The target was a radical SAM protein, possibly a single domain of it.

Target sequence: MTNKDIYVIIQSSINGDGLYYPAISIYFSGCDKVHKCFNCHNPEMQQLNYGFKTNTHSLIKDIEQILASWLNIYPTVAICYVGGEALAKWNRVATLEISKYFKEAYKEQIKNIFYSWRYLEDLQEIKKYIKYMDLGVLGEFKQELFQENHIPASSNQYIYDFKNNKKIKDIIKEEY

Starting antibody Fv, numbered sequentially along each chain: VH: EVQLQQSGAELVKPGASVKLSCTASGFTDTFYFMHWVKQRPEQGLEWIGRIHPEYGITKYDPKFQGKATITADTSSNSAYLQLSSLTSEDTAVYYCSRLGDSGALDYWGQGTLVTVSA VL: DIQMTQSPSSLSASLGGKVTITCKASQDIKNDLAWYQHKPGKGPRLLIHYASKLQPGIPSRFSGSGSGRDYSFSISNLEPEDIATYYCLQDLPPDTFGGGTKLEIK

The two are predicted to dock like this:
């Protein structure tokens, strides 16, 4: 339920979480993967109560303050659902509510982008929780498949475009 | 059956206030924006504003700032439009509307006629 | 605030014919545009959303196209029930309707 506490970190950044877009990232606490990833990029976020205690209403208001200034500068801003696992059982209701709010309120001024250890086939049973997502970075990080300067970081992962129902090309970062 | 039911017609005096209601039934989704739209006689449609009933977050067209106040009550599945300091310019049909899965305003009430007369 | 310029303000056409209505936005609205049919005594009826996507239950003789600032709406094979006023609506708050197009069939 939306009234239960969620623990998040919010980062407003111009870095790579937003793929093609400047990003406001919500780092959710806790991951529900049975076998945790070796060398997880956000190991602190695997804790259930790490970060700031909040609720969806307050979080939406905080994000809207950032959007108010950023949408004067950027034609499109990403809202990113990252951290431990945004689709963990204790996070997924909040993820749905926040993504629904921003897609309905801002339409194509925003892109909802989530990162998950789940592959596309793993999403069938929880499909309603990603209804308002534009893009997903899917699959667990695997160190042995690491790809320098790629998004996603390992070759088993992929970017999926839910609007057009297709995988899209990796994003290649420039060295400098 | 999915419905937006609006309150009945109002005949009011200049300078008074009126509060219109819109009650939603048959929807399974608890998180939706409710919008209000005005149409004066022989005129086009004008967007007034919206509310997210769960969070109480509103947005208004600047032309209706200070004229219109949108509120909601989730326990009765209702949204309200209050119009203050009524003038003849406020004589109109007022529609409520709700977003659907399309992301556009799929559902519309039947309209409420407000007549402002001395 | 985004202005929508809808043309023409009125149309007269024959049964079985085709009409086209345009809306021009004052800035790029990224296909966040819908088309509505409005008849007296009823609430508006959504026909097309996201510039070109036909609503379920709406006949395929209605269509929409466009991008950026320039959008078009067409009705082919006109029927008597198509007598109505048609509006575009841009969905970026504050939302803005076009001025409307009154369609008559002669």
């Amino acid at each position: 339920m939306t009234n239960k506490d969620i623990y998040v970190i919010i980062q407003s950044s111009i870095n790579g979480d937003g793929l093609y877009y400047p990003a406001i990232s919500i780092y959710f606490s806790g991951c529900d993967k049975v076998h945790k990833c070796f060398n997880c990029h956000n190991p602190e976020m695997q804790q259930l109560n790490y970060g700031f205690k909040t609720n969806t209403h307050s979080l939406i208001k905080d994000i809207e303050q950032i959007l108010a200034s950023w949408l004067n500068i950027y034609p499109t801003v990403a809202i990113c659902y990252v951290g431990g696992e945004a689709l963990a059982k204790w996070n997924r209701v909040a993820t749905l509510e926040i993504s629904k709010y921003f897609k309905e309120a801002y339409k194509e001024q925003i892109k909802n982008i989530f990162y998950s250890w789940r592959y596309l086939e793993d999403l069938q049973e929880i499909k309603k929780y990603i209804k308002y997502m534009d893009l997903g970075v899917l699959g667990e990080f695997k160190q042995e498949l690491f790809q320098e300067n790629h998004i996603p970081a390992s070759s088993n992962q992929y970017i999926y475009d839910f609007k057009n129902n297709k995988k899209i090309k990796d994003i290649i970062k420039e060295e400098y | 059956e999915v419905q937006l039911q609006q309150s009945g017609a109002e005949l009011v005096k200049p300078g008074a206030s009126v509060k219109l209601s819109c009650t939603a039934s048959g929807f399974t989704d608890t998180f939706y924006f409710m919008h209000w739209v005005k149409q004066r006689p022989e005129q086009g449609l004008e967007w007034i504003g919206r509310i997210h009933p769960e969070y109480g977050i509103t947005k208004y067209d600047p032309k209706f700032q200070g004229k219109a106040t949108i509120t909601a009550d989730t326990s009765s599945n209702s949204a309200y439009l209050q119009l203050s300091s009524l003038t003849s310019e406020d004589t109109a049909v007022y529609y409520c509307s709700r977003l659907g899965d399309s992301g556009a305003l799929d559902y519309w009430g039947q309209g409420t006629l407000v007549t402002v007369s001395a | 605030d985004i202005q929508m310029t809808q043309s023409p303000s009125s149309l007269s056409a024959s049964l079985g014919g085709k009409v086209t209505i345009t809306c021009k936005a004052s800035q790029d609205i990224k296909n966040d545009l819908a088309w509505y049919q409005h008849k007296p005594g009823k609430g508006p009826r959504l026909l097309i959303h996201y510039a070109s996507k036909l609503q379920p239950g709406i006949p395929s003789r209605f269509s929409g196209s466009g991008s950026g600032r320039d959008y078009s709406f067409s009705i082919s094979n006109l029927e008597p029930e198509d007598i109505a006023t048609y509006y575009c609506l841009q969905d970026l708050p504050p939302d803005t309707f076009g001025g409307g197009t009154k369609l008559e069939i002669k």

All structures and statements about binding here came from computation, not from experiment.

The first design combined VH D29→E, VH L99→G and VL Y50→I, and its predicted binding was much weaker than at the start. VH D29 had formed a salt bridge with target K100, VH L99 had rested on target E104, and VL Y50 had touched target E108 and hydrogen-bonded to K163. The variant could not be placed reliably. Glutamate kept the charge, but glycine removed a side chain and isoleucine lacked the hydroxyl, so several causes were possible.

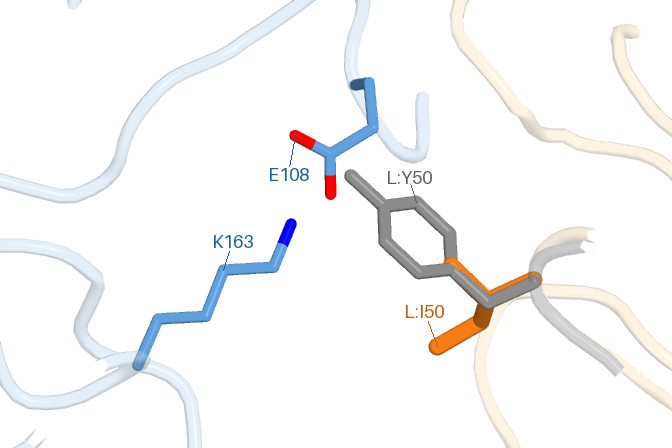
VL Y50→I overlaid on the earlier pose near target E108 and K163, with the old side chain gray, the new one orange and target residues blue. The close-ups each come from a single predicted structure, whose polar contacts are dashed; the text follows the consensus of the predictions, so the two can differ.

VH Y55→G, alone on the starting design, was predicted to be very damaging. This CDR-H2 tyrosine had lain against target H57, I60 and Y101, hydrogen-bonding to T56 and, through its backbone, to H57. With glycine there was no dependable pose, probably because the partly hydrophobic patch was left uncovered and the loop became more flexible.

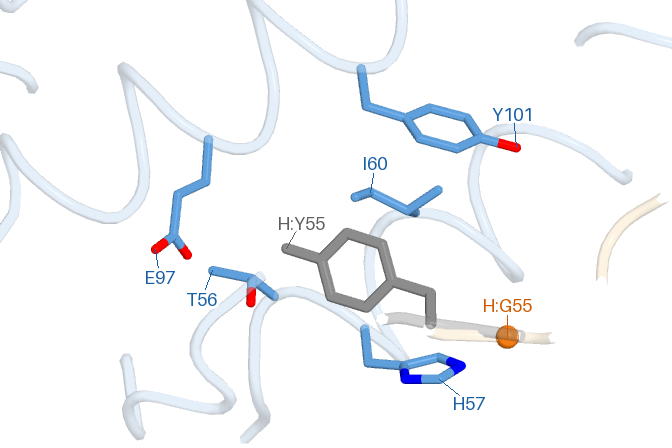
VH Y55→G with target T56, H57, I60 and Y101.

Pairing VH Y55→V with VL D32→R also ranked far below the start. VL D32 had sat against target K107 and E108, hydrogen-bonding to the E108 backbone despite their shared negative charge. Arginine might have relieved that repulsion, but it brought bulk and a positive charge toward K107, while valine gave up the tyrosine hydroxyl. No clear binding mode emerged, and this design alone could not separate the two effects.

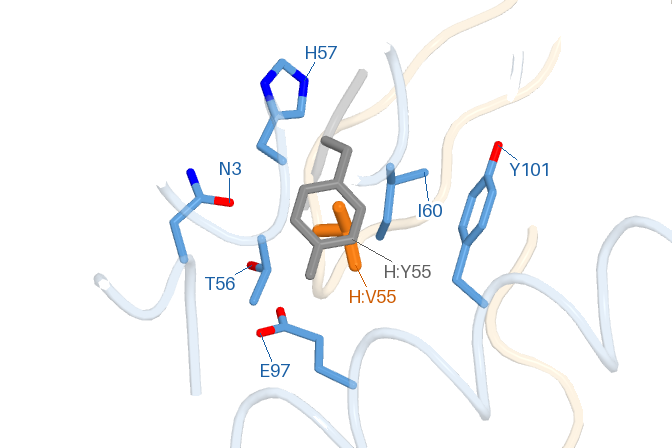
VH Y55→V with target T56, H57, I60 and Y101.

With VH R50→W and VL P93→R, predicted binding was sharply reduced. VH R50 had touched target A105 and hydrogen-bonded to its backbone, and VL P93 had only grazed the same alanine. The complex became uncertain. A rigid indole may have been unable to reach the backbone as arginine did, or losing the proline may have disturbed CDR-L3.

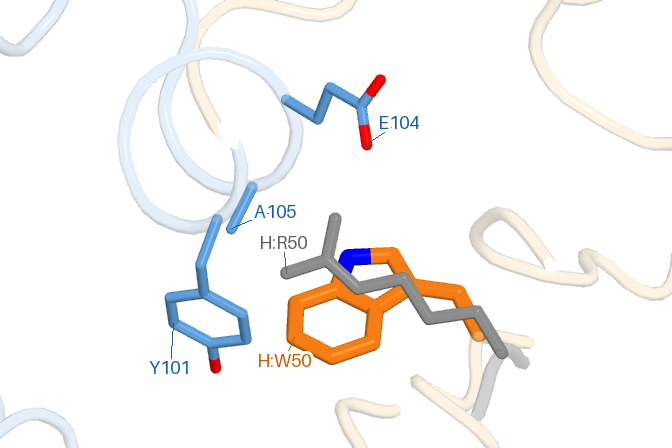
VH R50→W with target Y101, E104 and A105.

VL K30→L gave stronger predicted binding than the start. The CDR-L1 lysine had hydrogen-bonded to the backbone of target P75 and leaned on E108. Leucine gave up that bond but touched both E108 and Q109, suggesting that a nonpolar fit against the carbon portions of those side chains more than compensated. This design became the running best.

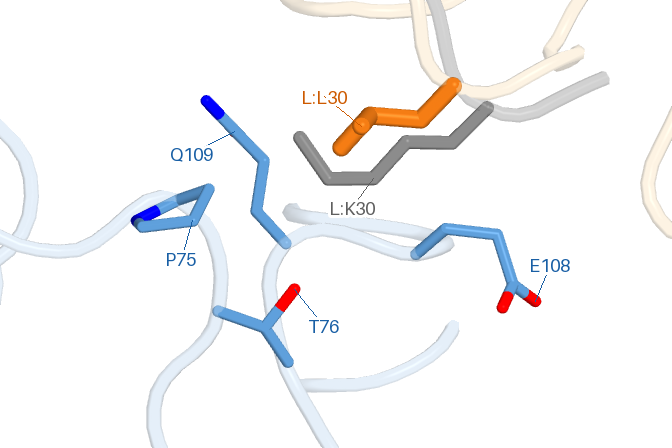
VL K30→L with target P75, T76, E108 and Q109.

VL L30→T, made on that design, was much less likely to bind, by the model. The leucine's contacts with target E108 and Q109 gave way to an unresolved pose. Threonine, short and branched near the backbone, probably lacked the reach of leucine or lysine.

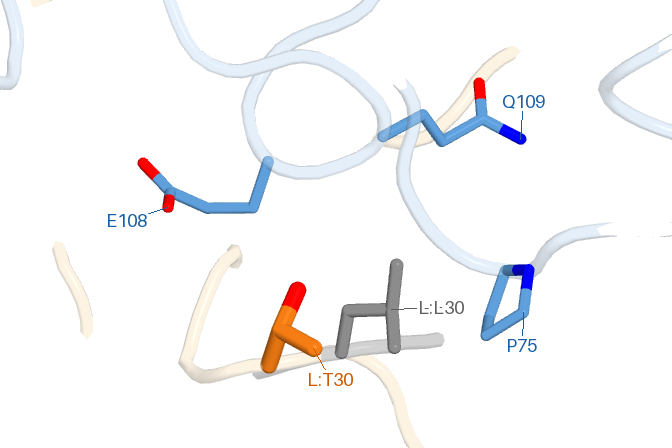
VL L30→T with target P75, E108 and Q109.

The combination of VL L30→R and VL D32→N ranked far lower than the running best. Both positions had bordered target E108, and the model could no longer settle on an interface. Removing an acid and adding a base might have seemed ideal beside a glutamate. However, asparagine also removed a negative charge next to target K107, and arginine's broad tip may have fitted poorly.

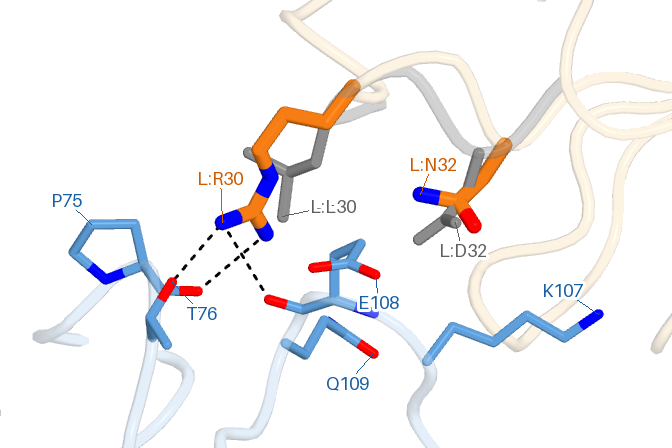
VL L30→R and VL D32→N with target P75, K107, E108 and Q109.

Predicted binding was also much weaker after VL L30→F. Here a pose was retained, with phenylalanine still against target E108 but no longer against Q109. Hydrophobicity alone was apparently not enough, and a flat ring seemed to suit the site less well than an aliphatic chain.

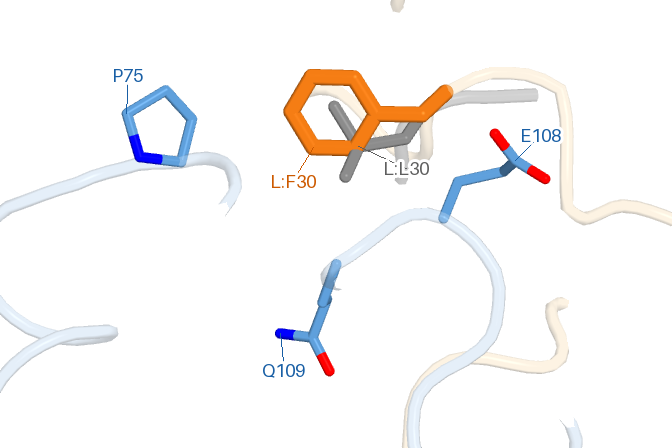
VL L30→F with target P75, E108 and Q109.

In CDR-H1, VH F31→H with VH F33→L was predicted to be highly damaging. VH F31 had touched target T2 and E97, with its backbone hydrogen-bonded to K100, and VH F33 had covered target Y101, E104 and A105. No trustworthy pose remained. One ring became more polar and the other was lost, and either change could have loosened the fit against this helix.

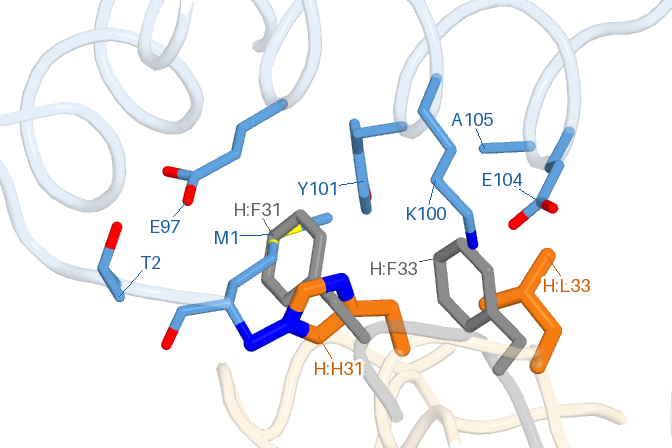
VH F31→H and VH F33→L with target T2, E97, K100, Y101, E104 and A105.

A design carrying VH L99→K, VL L30→A and VL D32→E ranked far lower and had no well-defined pose. VH L99 had lain against target E104 and K107, so lysine there could have met repulsion as well as attraction. Alanine removed most of the side chain that had reached target E108 and Q109, while glutamate lengthened the acid beside K107. The individual contributions were unknown.

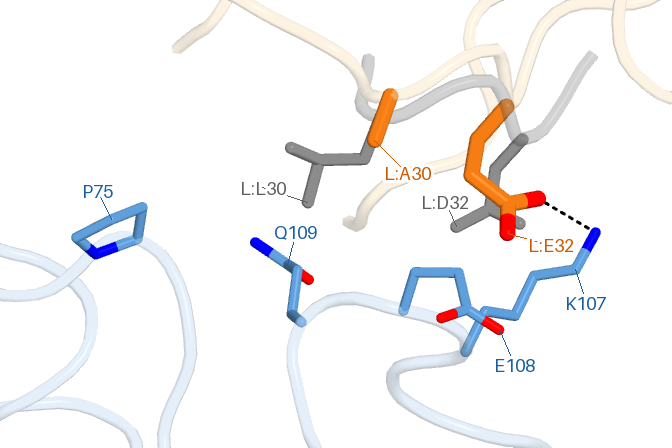
VL D32→E and VL L30→A with target P75, K107, E108 and Q109.

VH F33→N together with VL D91→K greatly reduced predicted binding. Asparagine replaced the ring over target Y101, E104 and A105 with a small polar group, and lysine reversed the charge of a residue touching target K107. Lost packing and new repulsion were both plausible, though the pose was too uncertain to show either.

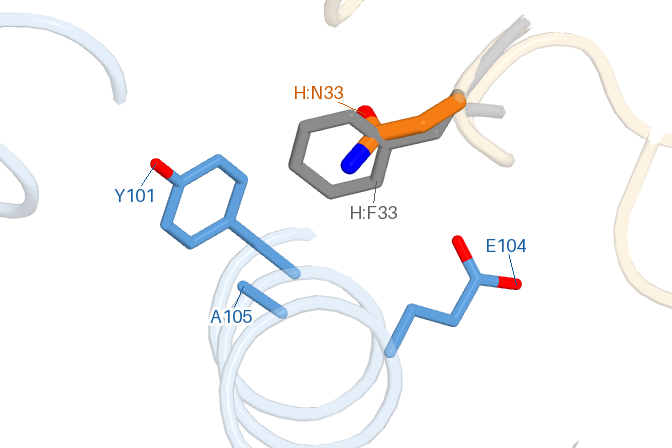
VH F33→N overlaid on the earlier pose, with target Y101, E104 and A105.

With VH Y55→V, VL L30→K and VL D32→E, predicted binding was improved, and the design replaced the VL L30 variant as the running best. Valine lost the tyrosine's hydrogen bonds but stayed against target H57, I60 and Y101 and added K61. The restored VL K30 lost the contact with target Q109 but hydrogen-bonded to T76 and the P75 backbone, while VL E32 kept the aspartate's contacts. Nearby, the VH E54 backbone bonded to target H57, VH I57 traded target Y101 for E64, and VL Y50 gained a hydrogen bond to target E108. VH F31 lost touch with target T2.

No one substitution could be credited for the gain. However, this sequence differed from the earlier VH Y55→V, VL D32→R design only at VL position 32, so the model clearly preferred glutamate to arginine there, perhaps because of target K107.

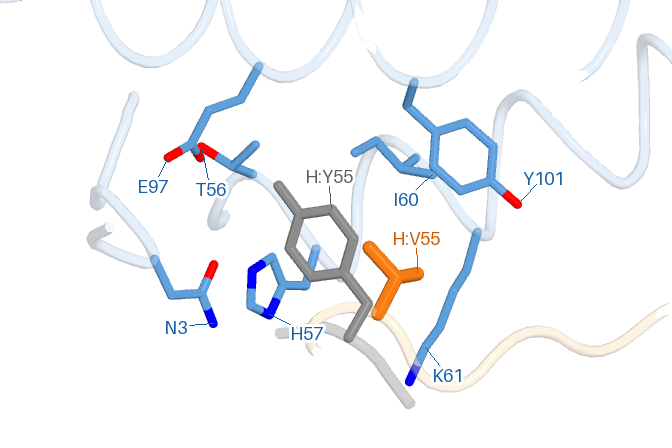
VH Y55→V with target T56, H57, I60, K61 and Y101.

On this background, VH D29→Q ranked far lower. The aspartate had been salt-bridged to target K100, although it also sat near the acidic E104. Neutral glutamine left no reliable pose, suggesting that the attraction to the lysine had outweighed that repulsion.

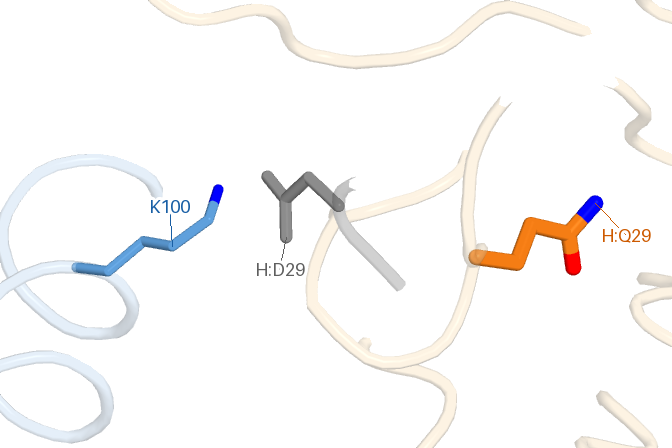
VH D29→Q overlaid on the earlier pose, with target K100.

VH T30→S, VH V55→Y and VL E32→N together made binding much less likely, by the model, and the interface was left undefined. VH T30 had only brushed target M1, and tyrosine had been accommodated at VH position 55 before. That cast suspicion on removing the acid beside target K107, although asparagine was never tested there alone.

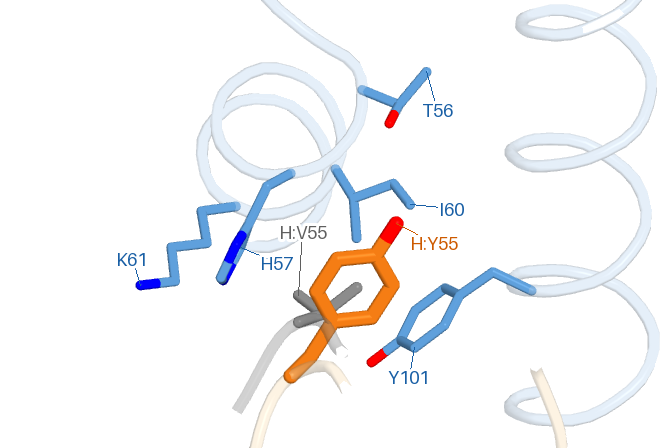
VH V55→Y with target T56, H57, I60, K61 and Y101.

The pair VH P53→L and VL D95→E was predicted to be advantageous and gave a new running best. Neither position made lasting contact with the target, before or after. Elsewhere, VH F31 gained contact with target Y101, but VH R98 approached the like-charged target K100, and the links from VH E54 to target H57 and from VL D91 to target K107 were lost. These contacts did not explain the gain, which may have come from altered loop shape.

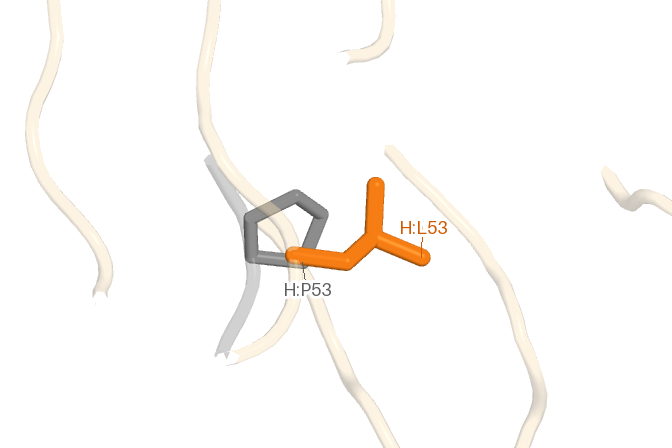
VH P53→L, with no target residue close enough to draw.

Applied to that design, VH F31→L with VH F33→E gave much weaker predicted binding and no settled pose. The two rings had together covered target E97, Y101, E104 and A105. Leucine offered less surface, and glutamate put a negative charge beside E104, either of which could have been costly.

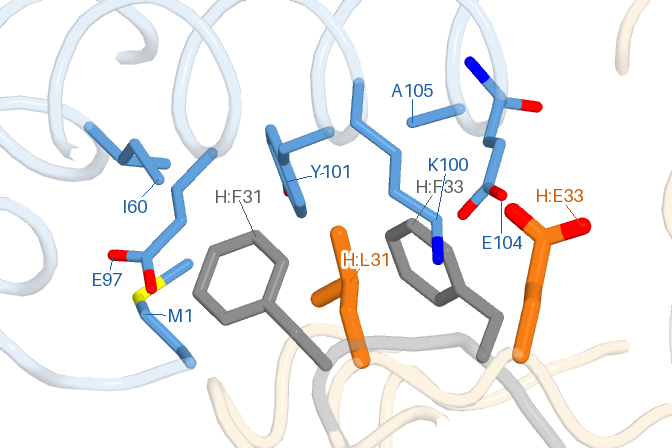
VH F31→L and VH F33→E with target E97, K100, Y101, E104 and A105.

VH E54→W was predicted to be severely damaging. The glutamate had made only marginal contact with target H57, yet with tryptophan the model found no convincing complex. So slight a contact did not account for the result; the bulky ring may have crowded CDR-H2, or the lost charge may have mattered.

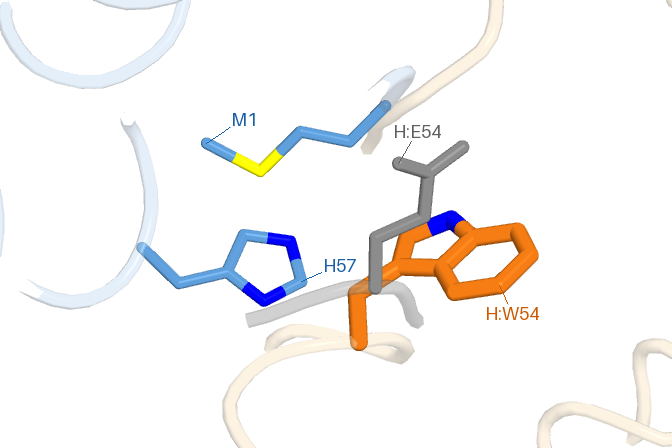
VH E54→W with target M1 and H57.

The best design overall was the one that introduced VH P53→L and VL D95→E, and it also carried VH Y55→V and VL D32→E. It ranked far higher than the start and had a confidently predicted interface.

Final sequence: VH: EVQLQQSGAELVKPGASVKLSCTASGFTDTFYFMHWVKQRPEQGLEWIGRIHLEVGITKYDPKFQGKATITADTSSNSAYLQLSSLTSEDTAVYYCSRLGDSGALDYWGQGTLVTVSA VL: DIQMTQSPSSLSASLGGKVTITCKASQDIKNELAWYQHKPGKGPRLLIHYASKLQPGIPSRFSGSGSGRDYSFSISNLEPEDIATYYCLQDLPPETFGGGTKLEIK

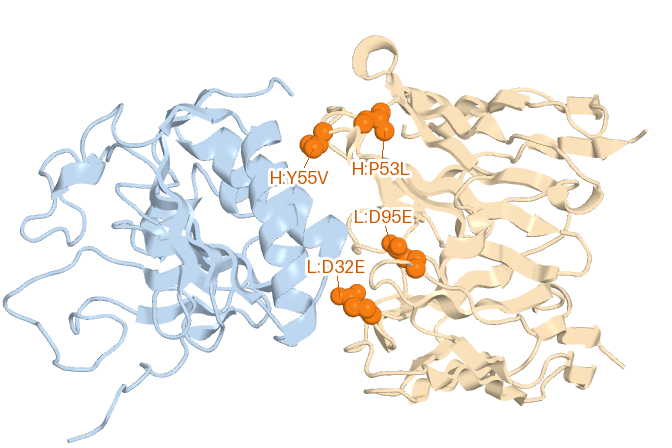
The whole final complex, with the target pale blue, the binder pale orange and side chains that differ from the start as orange spheres.

The predictions favored a binder that covered the target helix from E97 to A105 with aromatic rings at VH F31, F33 and H52, supported by VH L99 against target E104 and VH R50 bonded to the target A105 backbone. They favored an acid at VH position 29 for target K100, and VH D101 remained paired with target K131. The target patch of H57, I60 and Y101 accepted valine or tyrosine at VH position 55, but not glycine. Around target K107 and E108, the better designs had an acid at VL position 32, lysine or leucine at VL position 30, and tyrosine at VL position 50.

The model disfavored glutamine at VH position 29, tryptophan at VH position 54, and threonine or phenylalanine at VL position 30. Designs that replaced the CDR-H1 phenylalanines or added positive charge near target K107 also ranked far lower, although those substitutions always came in combinations.